Scientist: The target is a Brix domain-containing protein from Candidatus Thorarchaeota.

Target sequence: MPTVLITTSRNTSNRVRSFVRDLHSVLPRSERFNRGGMNIKELVARISQSDAKAALVITMFKGNPRTIQILLPTGSIGATLFLESAILRREIIPDKGPRISGAISVCIEENTSQQARILADSLSELLDVMVSERTFPMCIGEKGRGQIELWLSSLPNGKILWTHYHALDAKEIGPRMRITKYERS

Starting minibinder: GKEERIAELKRQLFEVFIRRQEYREQVDELRDQGPTPESARRIKELFRLLDAGSATFRTLALALIAVEAQ

The predicted pose of the binder on its target:
């Protein structure tokens, strides 16, 4: 059973759908589906039917991902991530990339901002994965083909970088997001 | 000793990771400037450098795993 559902707003684009597919590929215990004409009540019902903790709803502006809304089973928005940019896997890895499995942990940069730390804790809870604090993204010891680190670090002006690295060789898998604000309700 | 080897490997891993971030920033900058034959060739070279960095990172990571297992 998935912990998190991933979909789009009703108004969407091919680029947003590609971003959703990329994000689904790196988030453990996640399920992706097409929003179609589904209204909010139907979406909330699906969260409950799946016993998921939340749905990530990716919204669009001018064809690009704009926000990630964390929709709770109660029907309320628990938090919103405001995206400055969302870079697709194919824009990061021009050739065939490594095998992918979902992120094995949330890895944060040492001495990262409070905002990045709060987001890491939220993702850890949503995805049921541990948080590690490191100077570079690497899972040491246990290895598996396609293991991924979800990496969070601070950018200037309080922004957050969220991307994904293949654990053993630090190859960036993406998707990559620059987040201007993480607003919890 | 073991602790010094671990510290040196971690320092080298960090250095490789930072170099990768520099190459990534250069790709991003070239893409923001728009496509030209020259920028396309430079981006392709940067991807080769990123691949070489990943190979180096993997070698160092495997060495670190081996030292820590001793």
């Amino acid at each position: 059973m998935p912990t998190v559902l991933i979909t789009t707003s009703r108004n969407t684009s091919n680029r947003v759908r590609s971003f959703v597919r990329d994000l689904h590929s790196v988030l453990p215990r996640s399920e992706r589906f097409n929003r179609g004409g589904m209204n909010i009540k139907e979406l909330v019902a699906r969260i409950s039917q799946s016993d998921a903790k939340a749905a990530l709803v990716i919204t669009m502006f001018k064809g690009n991902p704009r926000t990630i809304q964390i929709l709770l089973p109660t029907g309320s928005i628990g938090a919103t991530l405001f995206l400055e940019s969302a870079i697709l896997r194919r824009e990061i890895i021009p050739d065939k990339g490594p095998r992918i499995s979902g992120a094995i942990s949330v890895c944060i940069e040492e001495n990262t901002s409070q905002q990045a730390r709060i987001l890491a804790d939220s993702l850890s809870e949503l995805l049921d994965v541990m948080v590690s604090e490191r100077t570079f993204p690497m899972c040491i010891g246990e290895k598996g083909r396609g293991q991924i680190e979800l990496w969070l670090s601070s950018l200037p002006n309080g922004k957050i970088l969220w991307t994904h690295y293949h654990a053993l060789d630090a190859k960036e898998i993406g998707p990559r997001m620059r987040i201007t604000k993480y607003e919890r309700s | 000793g073991k602790e010094e080897r671990i510290a040196e490997l971690k320092r080298q891993l960090f250095e490789v990771f930072i170099r990768r971030q520099e190459y990534r920033e250069q790709v991003d900058e070239l893409r923001d400037q728009g496509p030209t034959p020259e920028s396309a060739r430079r981006i392709k070279e940067l991807f080769r450098l990123l691949d070489a960095g990943s190979a180096t990172f993997r070698t160092l990571a495997l060495a670190l795993i081996a030292v820590e297992a001793q």

Colleague: All structures and outcomes here are computed predictions, not measurements, and real binding may differ.

Scientist: Asp28, on the binder's first helix, forms a salt bridge with target Arg176. True or false: p.Asp28Asn changes binding very little.

Colleague: False; predicted binding deteriorates sharply, so the starting design remains the incumbent, the best so far and the basis for the next variant. Asn28 has no steady target contact. Binder Ala61 and Ile65 gain target Ile140, while binder Arg58 loses target Asp169. Asparagine is about aspartate's size but neutral, so the charge probably matters.

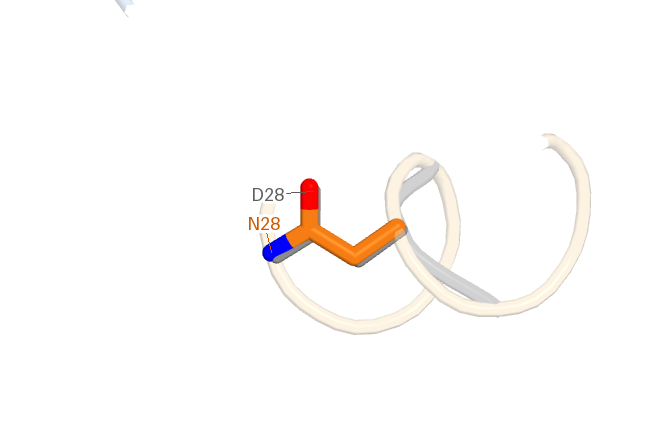
The p.Asp28Asn site, with the old binder overlaid on the new pose, the old side chain gray and the new orange; target residues, blue elsewhere, are too distant to draw. These views use one predicted model apiece and draw its polar contacts as dashes; a bond that most other predictions lack is treated as absent in the text.

Scientist: On the same helix, Gln21 hydrogen-bonds to target Tyr165. Tell me if p.Gln21Trp compromises binding.

Colleague: Yes, modelled binding is badly compromised, and glutamine stays. Trp21 loses that bond and only grazes target Leu161 and Tyr165. The large ring apparently finds too little packing to repay the loss.

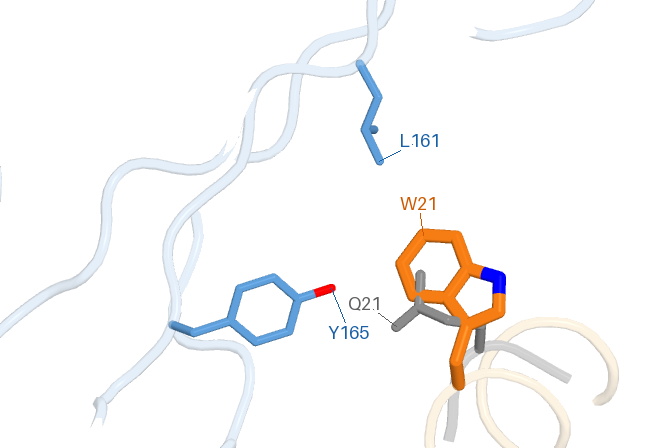
Binder p.Gln21Trp beside target Leu161 and Tyr165.

Scientist: Ser54, on the binder's second helix, rests against target Asp169 and hydrogen-bonds to its backbone. How would p.Ser54Asn change engagement?

Colleague: It is predicted to weaken engagement greatly, so serine is kept. The variant cannot be placed reliably, leaving its contacts unknown. Perhaps asparagine is too large to sit so near the target loop.

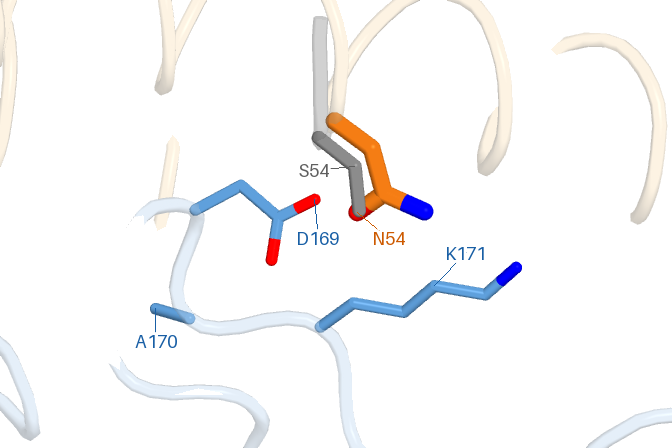
Binder p.Ser54Asn with target Asp169, Ala170 and Lys171.

Scientist: Lys10, on the binder's first helix, just brushes target Phe136. Predict the consequence of p.Lys10Glu for engagement.

Colleague: Probably no real change, and the incumbent stands. Glu10 forms a salt bridge with target Arg134 and lies against target Phe136, but binder Phe14 loses its contact with that ring. The gains and loss may cancel.

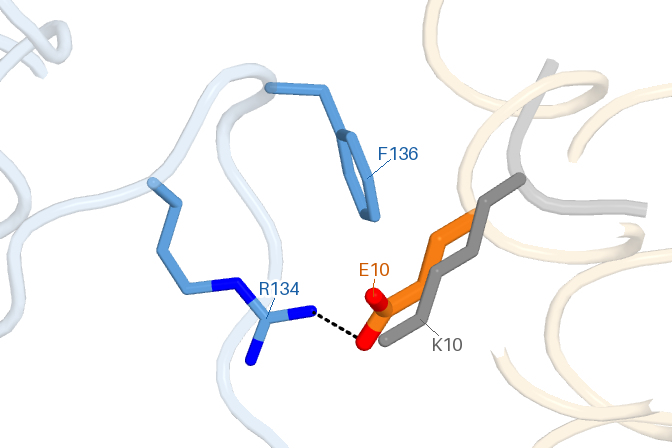
Binder p.Lys10Glu with target Arg134 and Phe136.

Scientist: One turn along, binder Leu13 leans on target Phe136. How would binding shift with p.Leu13Ile?

Colleague: It would likely weaken a great deal, so leucine stays. Ile13 still meets target Phe136, but binder Phe14 loses that contact, and binder Ser54 no longer nestles against target Asp169. Branching closer to the backbone may alter how the helices sit.

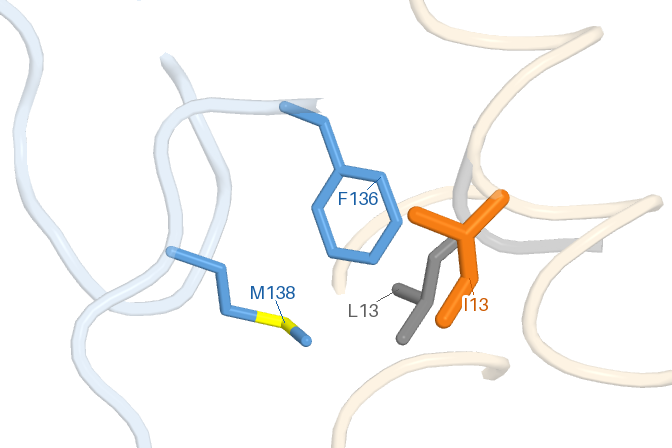
Binder p.Leu13Ile near target Phe136 and Met138.

Scientist: Phe57, on the binder's second helix, contacts target Phe136, Met138, Leu168, Asp169 and Ala170. Which binds more tightly, the p.Phe57Val variant or the incumbent?

Colleague: The incumbent, by a wide predicted margin. No trustworthy bound arrangement emerges for the variant. Valine is presumably too short to span the two target loops that the ring reaches.

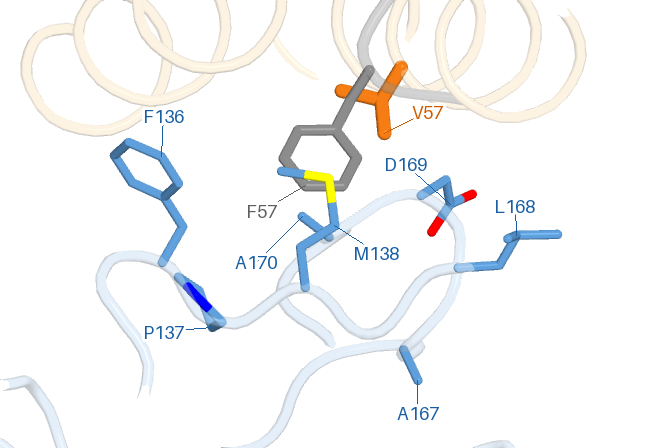
Binder p.Phe57Val among target Phe136 to Met138 and Ala167 to Ala170.

Scientist: Take that same ring between the loops. True or false: p.Phe57Trp changes binding very little.

Colleague: False; computed binding deteriorates severely, and phenylalanine stays. Trp57 keeps most of the packing and adds hydrogen bonds to the backbone of target Ala167 and Leu168, so the contacts don't explain the drop. Taken with valine, this suggests a site that needs phenylalanine's particular shape.

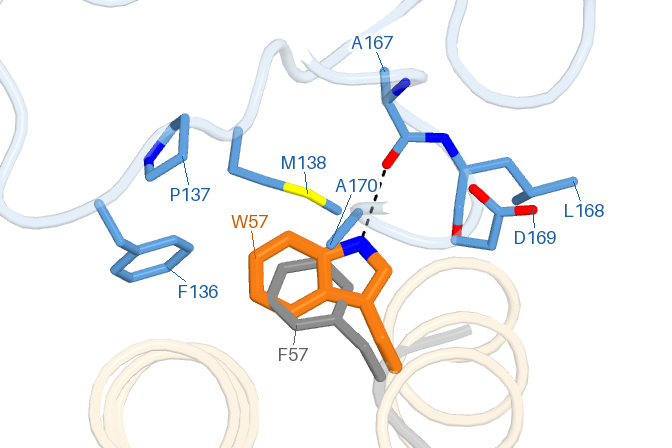
Binder p.Phe57Trp among target Phe136 to Met138 and Ala167 to Ala170.

Scientist: Arg20, on the binder's first helix, touches target Ala170 and hydrogen-bonds to its backbone. Tell me if p.Arg20Ala compromises binding.

Colleague: It doesn't; it strengthens predicted binding, and this variant becomes the incumbent. Ala20 makes no lasting target contact, but binder Arg24 takes over the bond to target Ala170 and also meets target Glu172. Removing a long, positive side chain may free the arginine one turn away to settle better.

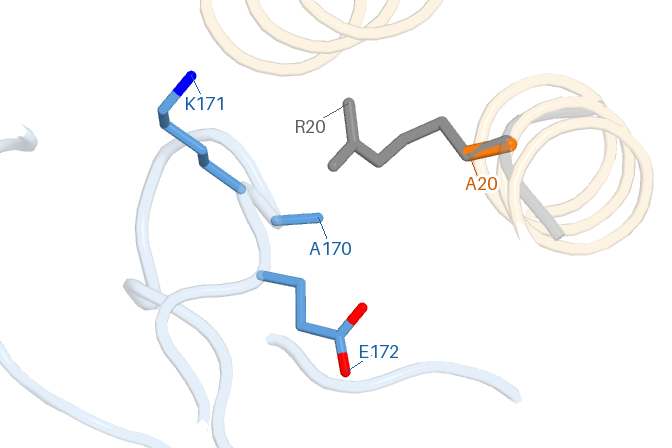
Binder p.Arg20Ala with target Ala170, Lys171 and Glu172.

Scientist: Ile18, on the same helix, has no steady contact with the target. How would p.Ile18Val change engagement?

Colleague: It leaves modelled engagement about the same and is not carried forward. Val18 has no regular partner on the target either, so losing a methyl group here probably matters little.

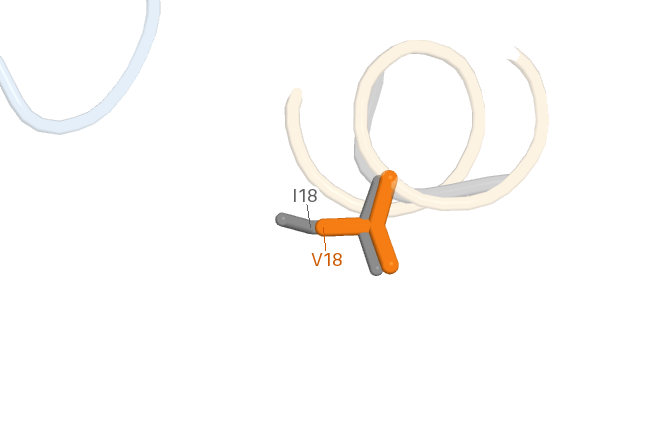
Binder p.Ile18Val, with no target residue near enough to draw.

Scientist: Phe14, also on the first helix, lies against target Thr135 and Phe136. Predict the consequence of p.Phe14Arg.

Colleague: Probably stronger engagement, and the substitution joins p.Arg20Ala in the incumbent. Arg14 still rests on target Thr135, hydrogen-bonds to its backbone and forms a salt bridge with target Glu109, although binder Leu62 loses target Leu168. Arginine seems to suit this spot because its hydrocarbon stem can pack while its charged tip reaches polar partners.

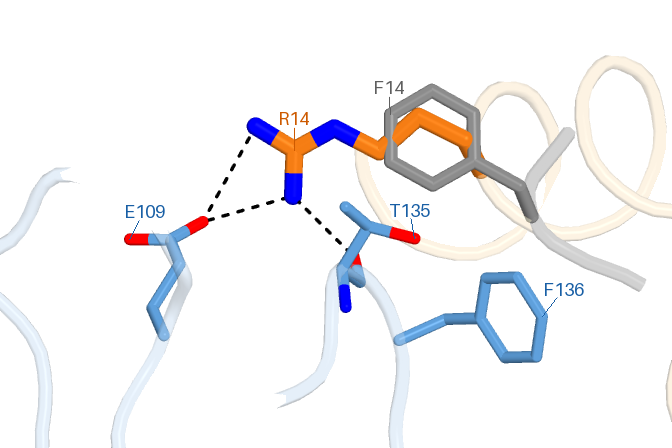
Binder p.Phe14Arg with target Glu109, Thr135 and Phe136.

Scientist: A turn further on, binder Phe17 sits against target Phe136, Pro137, Trp151 and Tyr165. How would binding shift with p.Phe17Leu?

Colleague: It would likely weaken drastically, so the ring stays. Leu17 trades all those partners for target Met138, and binder Arg14 loses target Glu109 and Thr135. New contacts of binder Phe47 with target Ile92 and binder Phe57 with target Met138 don't compensate. Leucine probably cannot fill this aromatic patch, letting the binder shift.

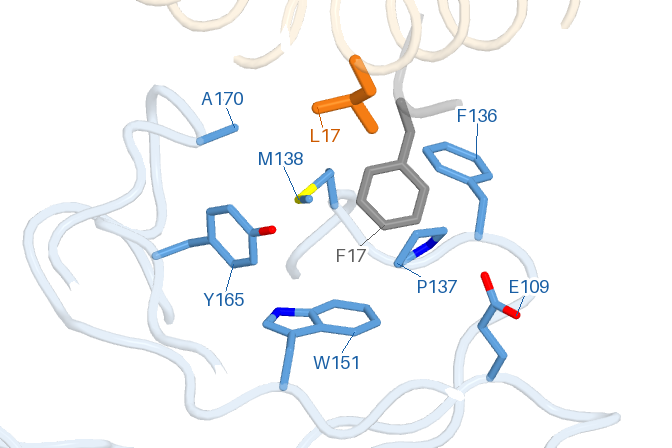
Binder p.Phe17Leu with target residues including Phe136, Pro137, Met138, Trp151 and Tyr165.

Scientist: Leu62, on the binder's second helix, now only skims target Gly141. Compare p.Leu62Ile with the incumbent: which binds more tightly?

Colleague: The incumbent is expected to. Ile62 has no stable target contact, and binder Arg14 gains target Phe136 but loses its bonds to target Glu109 and Thr135. A small change in seating is possible, though the local contacts explain little.

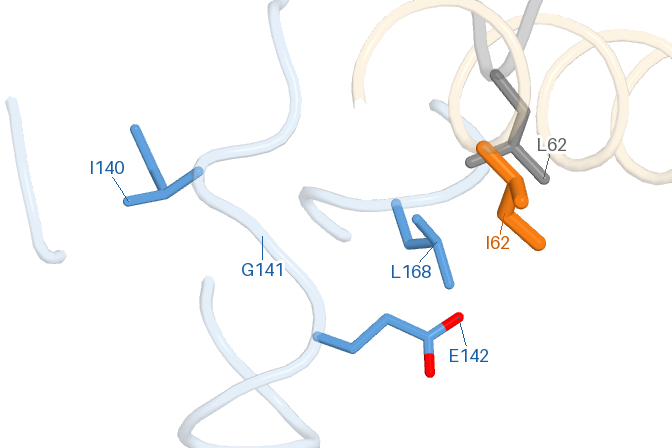
Binder p.Leu62Ile near target Ile140, Gly141, Glu142 and Leu168.

Scientist: In the current incumbent, Phe57 contacts target Phe136, Pro137, Cys139 and Ala170. True or false: in this setting, p.Phe57Trp changes binding very little.

Colleague: False; predicted binding again falls steeply, and the incumbent holds. Trp57 keeps target Phe136 and Ala170 but exchanges Pro137 and Cys139 for Asp169, which binder Arg58 stops touching. The larger ring may crowd its neighbour.

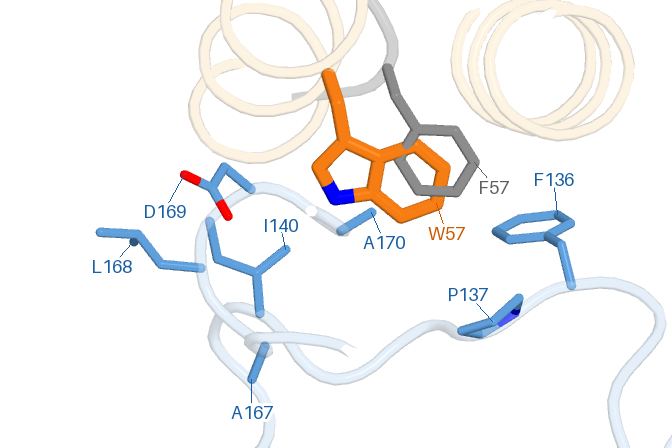
Binder p.Phe57Trp with target Phe136, Pro137, Ile140 and Ala167 to Ala170.

Scientist: Binder Leu13 still rests on target Phe136. Tell me if p.Leu13Val compromises binding.

Colleague: Yes, heavily, according to the prediction, so leucine is retained. Val13 reaches the same ring, but binder Arg14 loses its salt bridge to target Glu109. Valine and isoleucine both branch at the beta carbon and favor helices less than leucine does, which could account for both results.

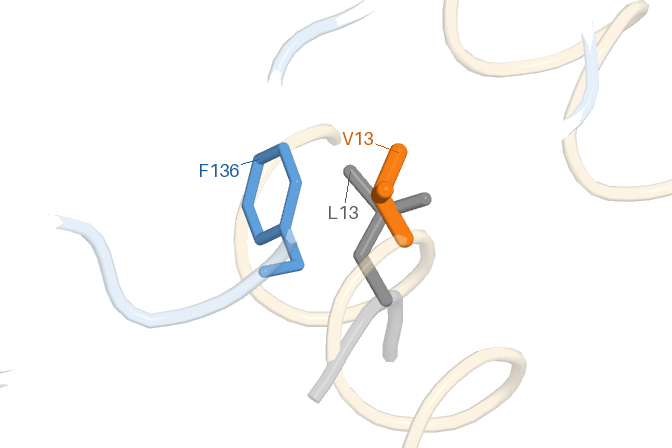
Binder p.Leu13Val beside target Phe136.

Scientist: Phe47, on the binder's second helix, lies against target Pro94. How would p.Phe47Met change engagement?

Colleague: It weakens computed engagement and is not kept. Met47 merely brushes target Ile92. Binder Leu64 gains target Ile140, while binder Arg14 loses its bonds to target Glu109 and Thr135. Aromatic faces pair well with proline, and flexible methionine is probably a poor replacement.

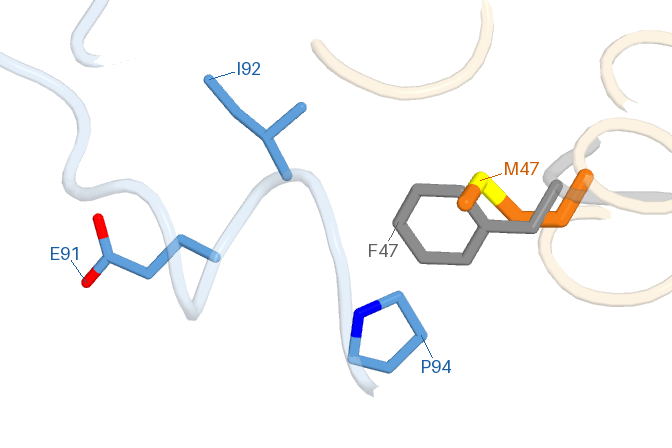
Binder p.Phe47Met with target Glu91, Ile92 and Pro94.

Scientist: Return to binder Leu62 and its glancing contact with target Gly141. Predict the consequence of p.Leu62Phe.

Colleague: Probably weaker engagement, so leucine remains. Phe62 does reach target Leu168, and the contacts offer no clear reason for the decline. An added contact need not mean a better fit.

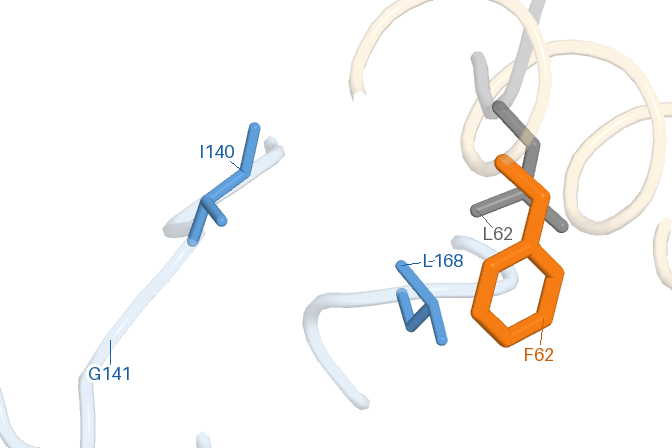
Binder p.Leu62Phe near target Ile140, Gly141 and Leu168.

Scientist: With binder Phe47 still against target Pro94, how would binding shift with p.Phe47Val?

Colleague: It would likely weaken, leaving the incumbent in place. Val47 has no consistent target contact. Binder Arg14 again loses its bonds to target Glu109 and Thr135 while gaining target Phe136, and binder Leu62 meets target Leu168. As with methionine, losing the proline contact is a plausible cause.

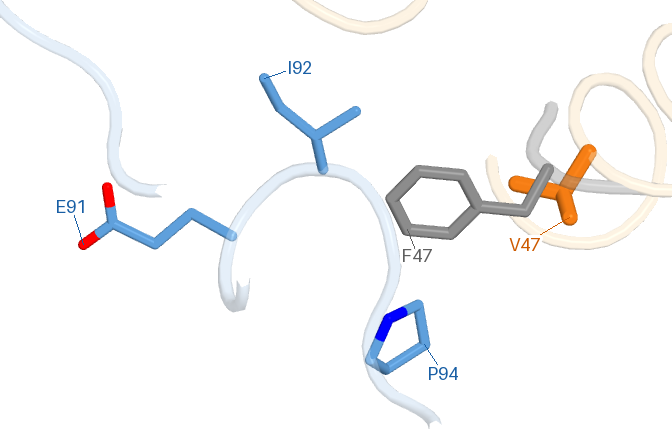
Binder p.Phe47Val with target Glu91, Ile92 and Pro94.

Scientist: Arg58, on the binder's second helix, forms a salt bridge with target Glu142 and lies along target Leu168 and Asp169. Which binds more tightly, the p.Arg58Leu variant or the incumbent?

Colleague: The predictions put the incumbent far ahead. Leu58 preserves the packing, and binder Phe57 gains target Met138, but the salt bridge is gone. These acidic surroundings apparently call for a positive charge.

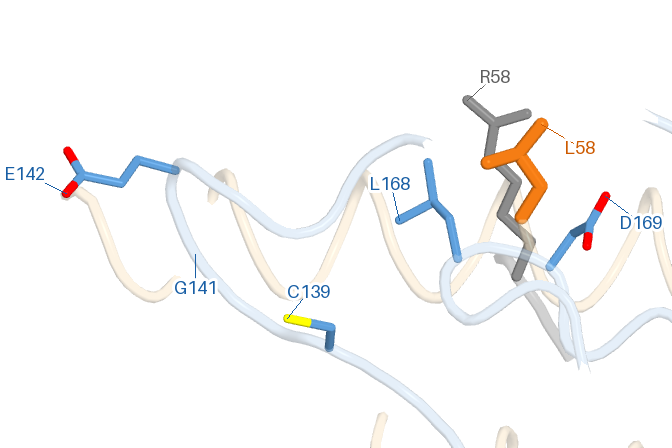
Binder p.Arg58Leu with target Cys139, Gly141, Glu142, Leu168 and Asp169.

Scientist: Which design is best overall?

Colleague: The one carrying p.Phe14Arg and p.Arg20Ala. It is predicted to bind far better than the start, with a confidently modelled interface.

Final sequence: GKEERIAELKRQLREVFIRAQEYREQVDELRDQGPTPESARRIKELFRLLDAGSATFRTLALALIAVEAQ

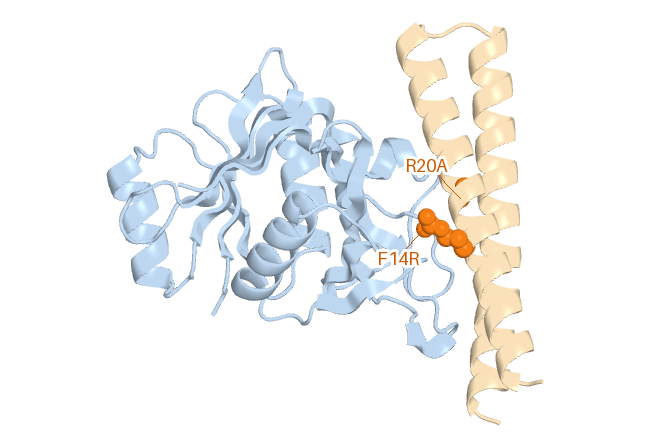
The whole final complex, with the target pale blue, the binder pale orange and the changed side chains, Arg14 and Ala20, as orange spheres.

Scientist: So what does this target want from a binder?

Colleague: The predictions favor a closely fitted hydrophobic centre around target Phe136, made of binder Leu13, Phe17 and Phe57, with another ring, binder Phe47, against target Pro94. Around that centre they favor complementary charges: binder Arg14, Asp28 and Arg58 facing target Glu109, Arg176 and Glu142, respectively. Binder Arg24 and Asp51 also pair with target Glu172 and Lys171, though no variant tests them directly. Small side chains are preferred near the target loop around Ala170, with alanine at binder position 20 and serine at 54.

On the binder, the predictions argue against beta-branching at 13, replacing phenylalanine at 17 or 47 with an aliphatic side chain, shrinking or enlarging 57, and removing the charge at 28 or 58. They also prefer glutamine to tryptophan at 21, and leucine to isoleucine or phenylalanine at 62.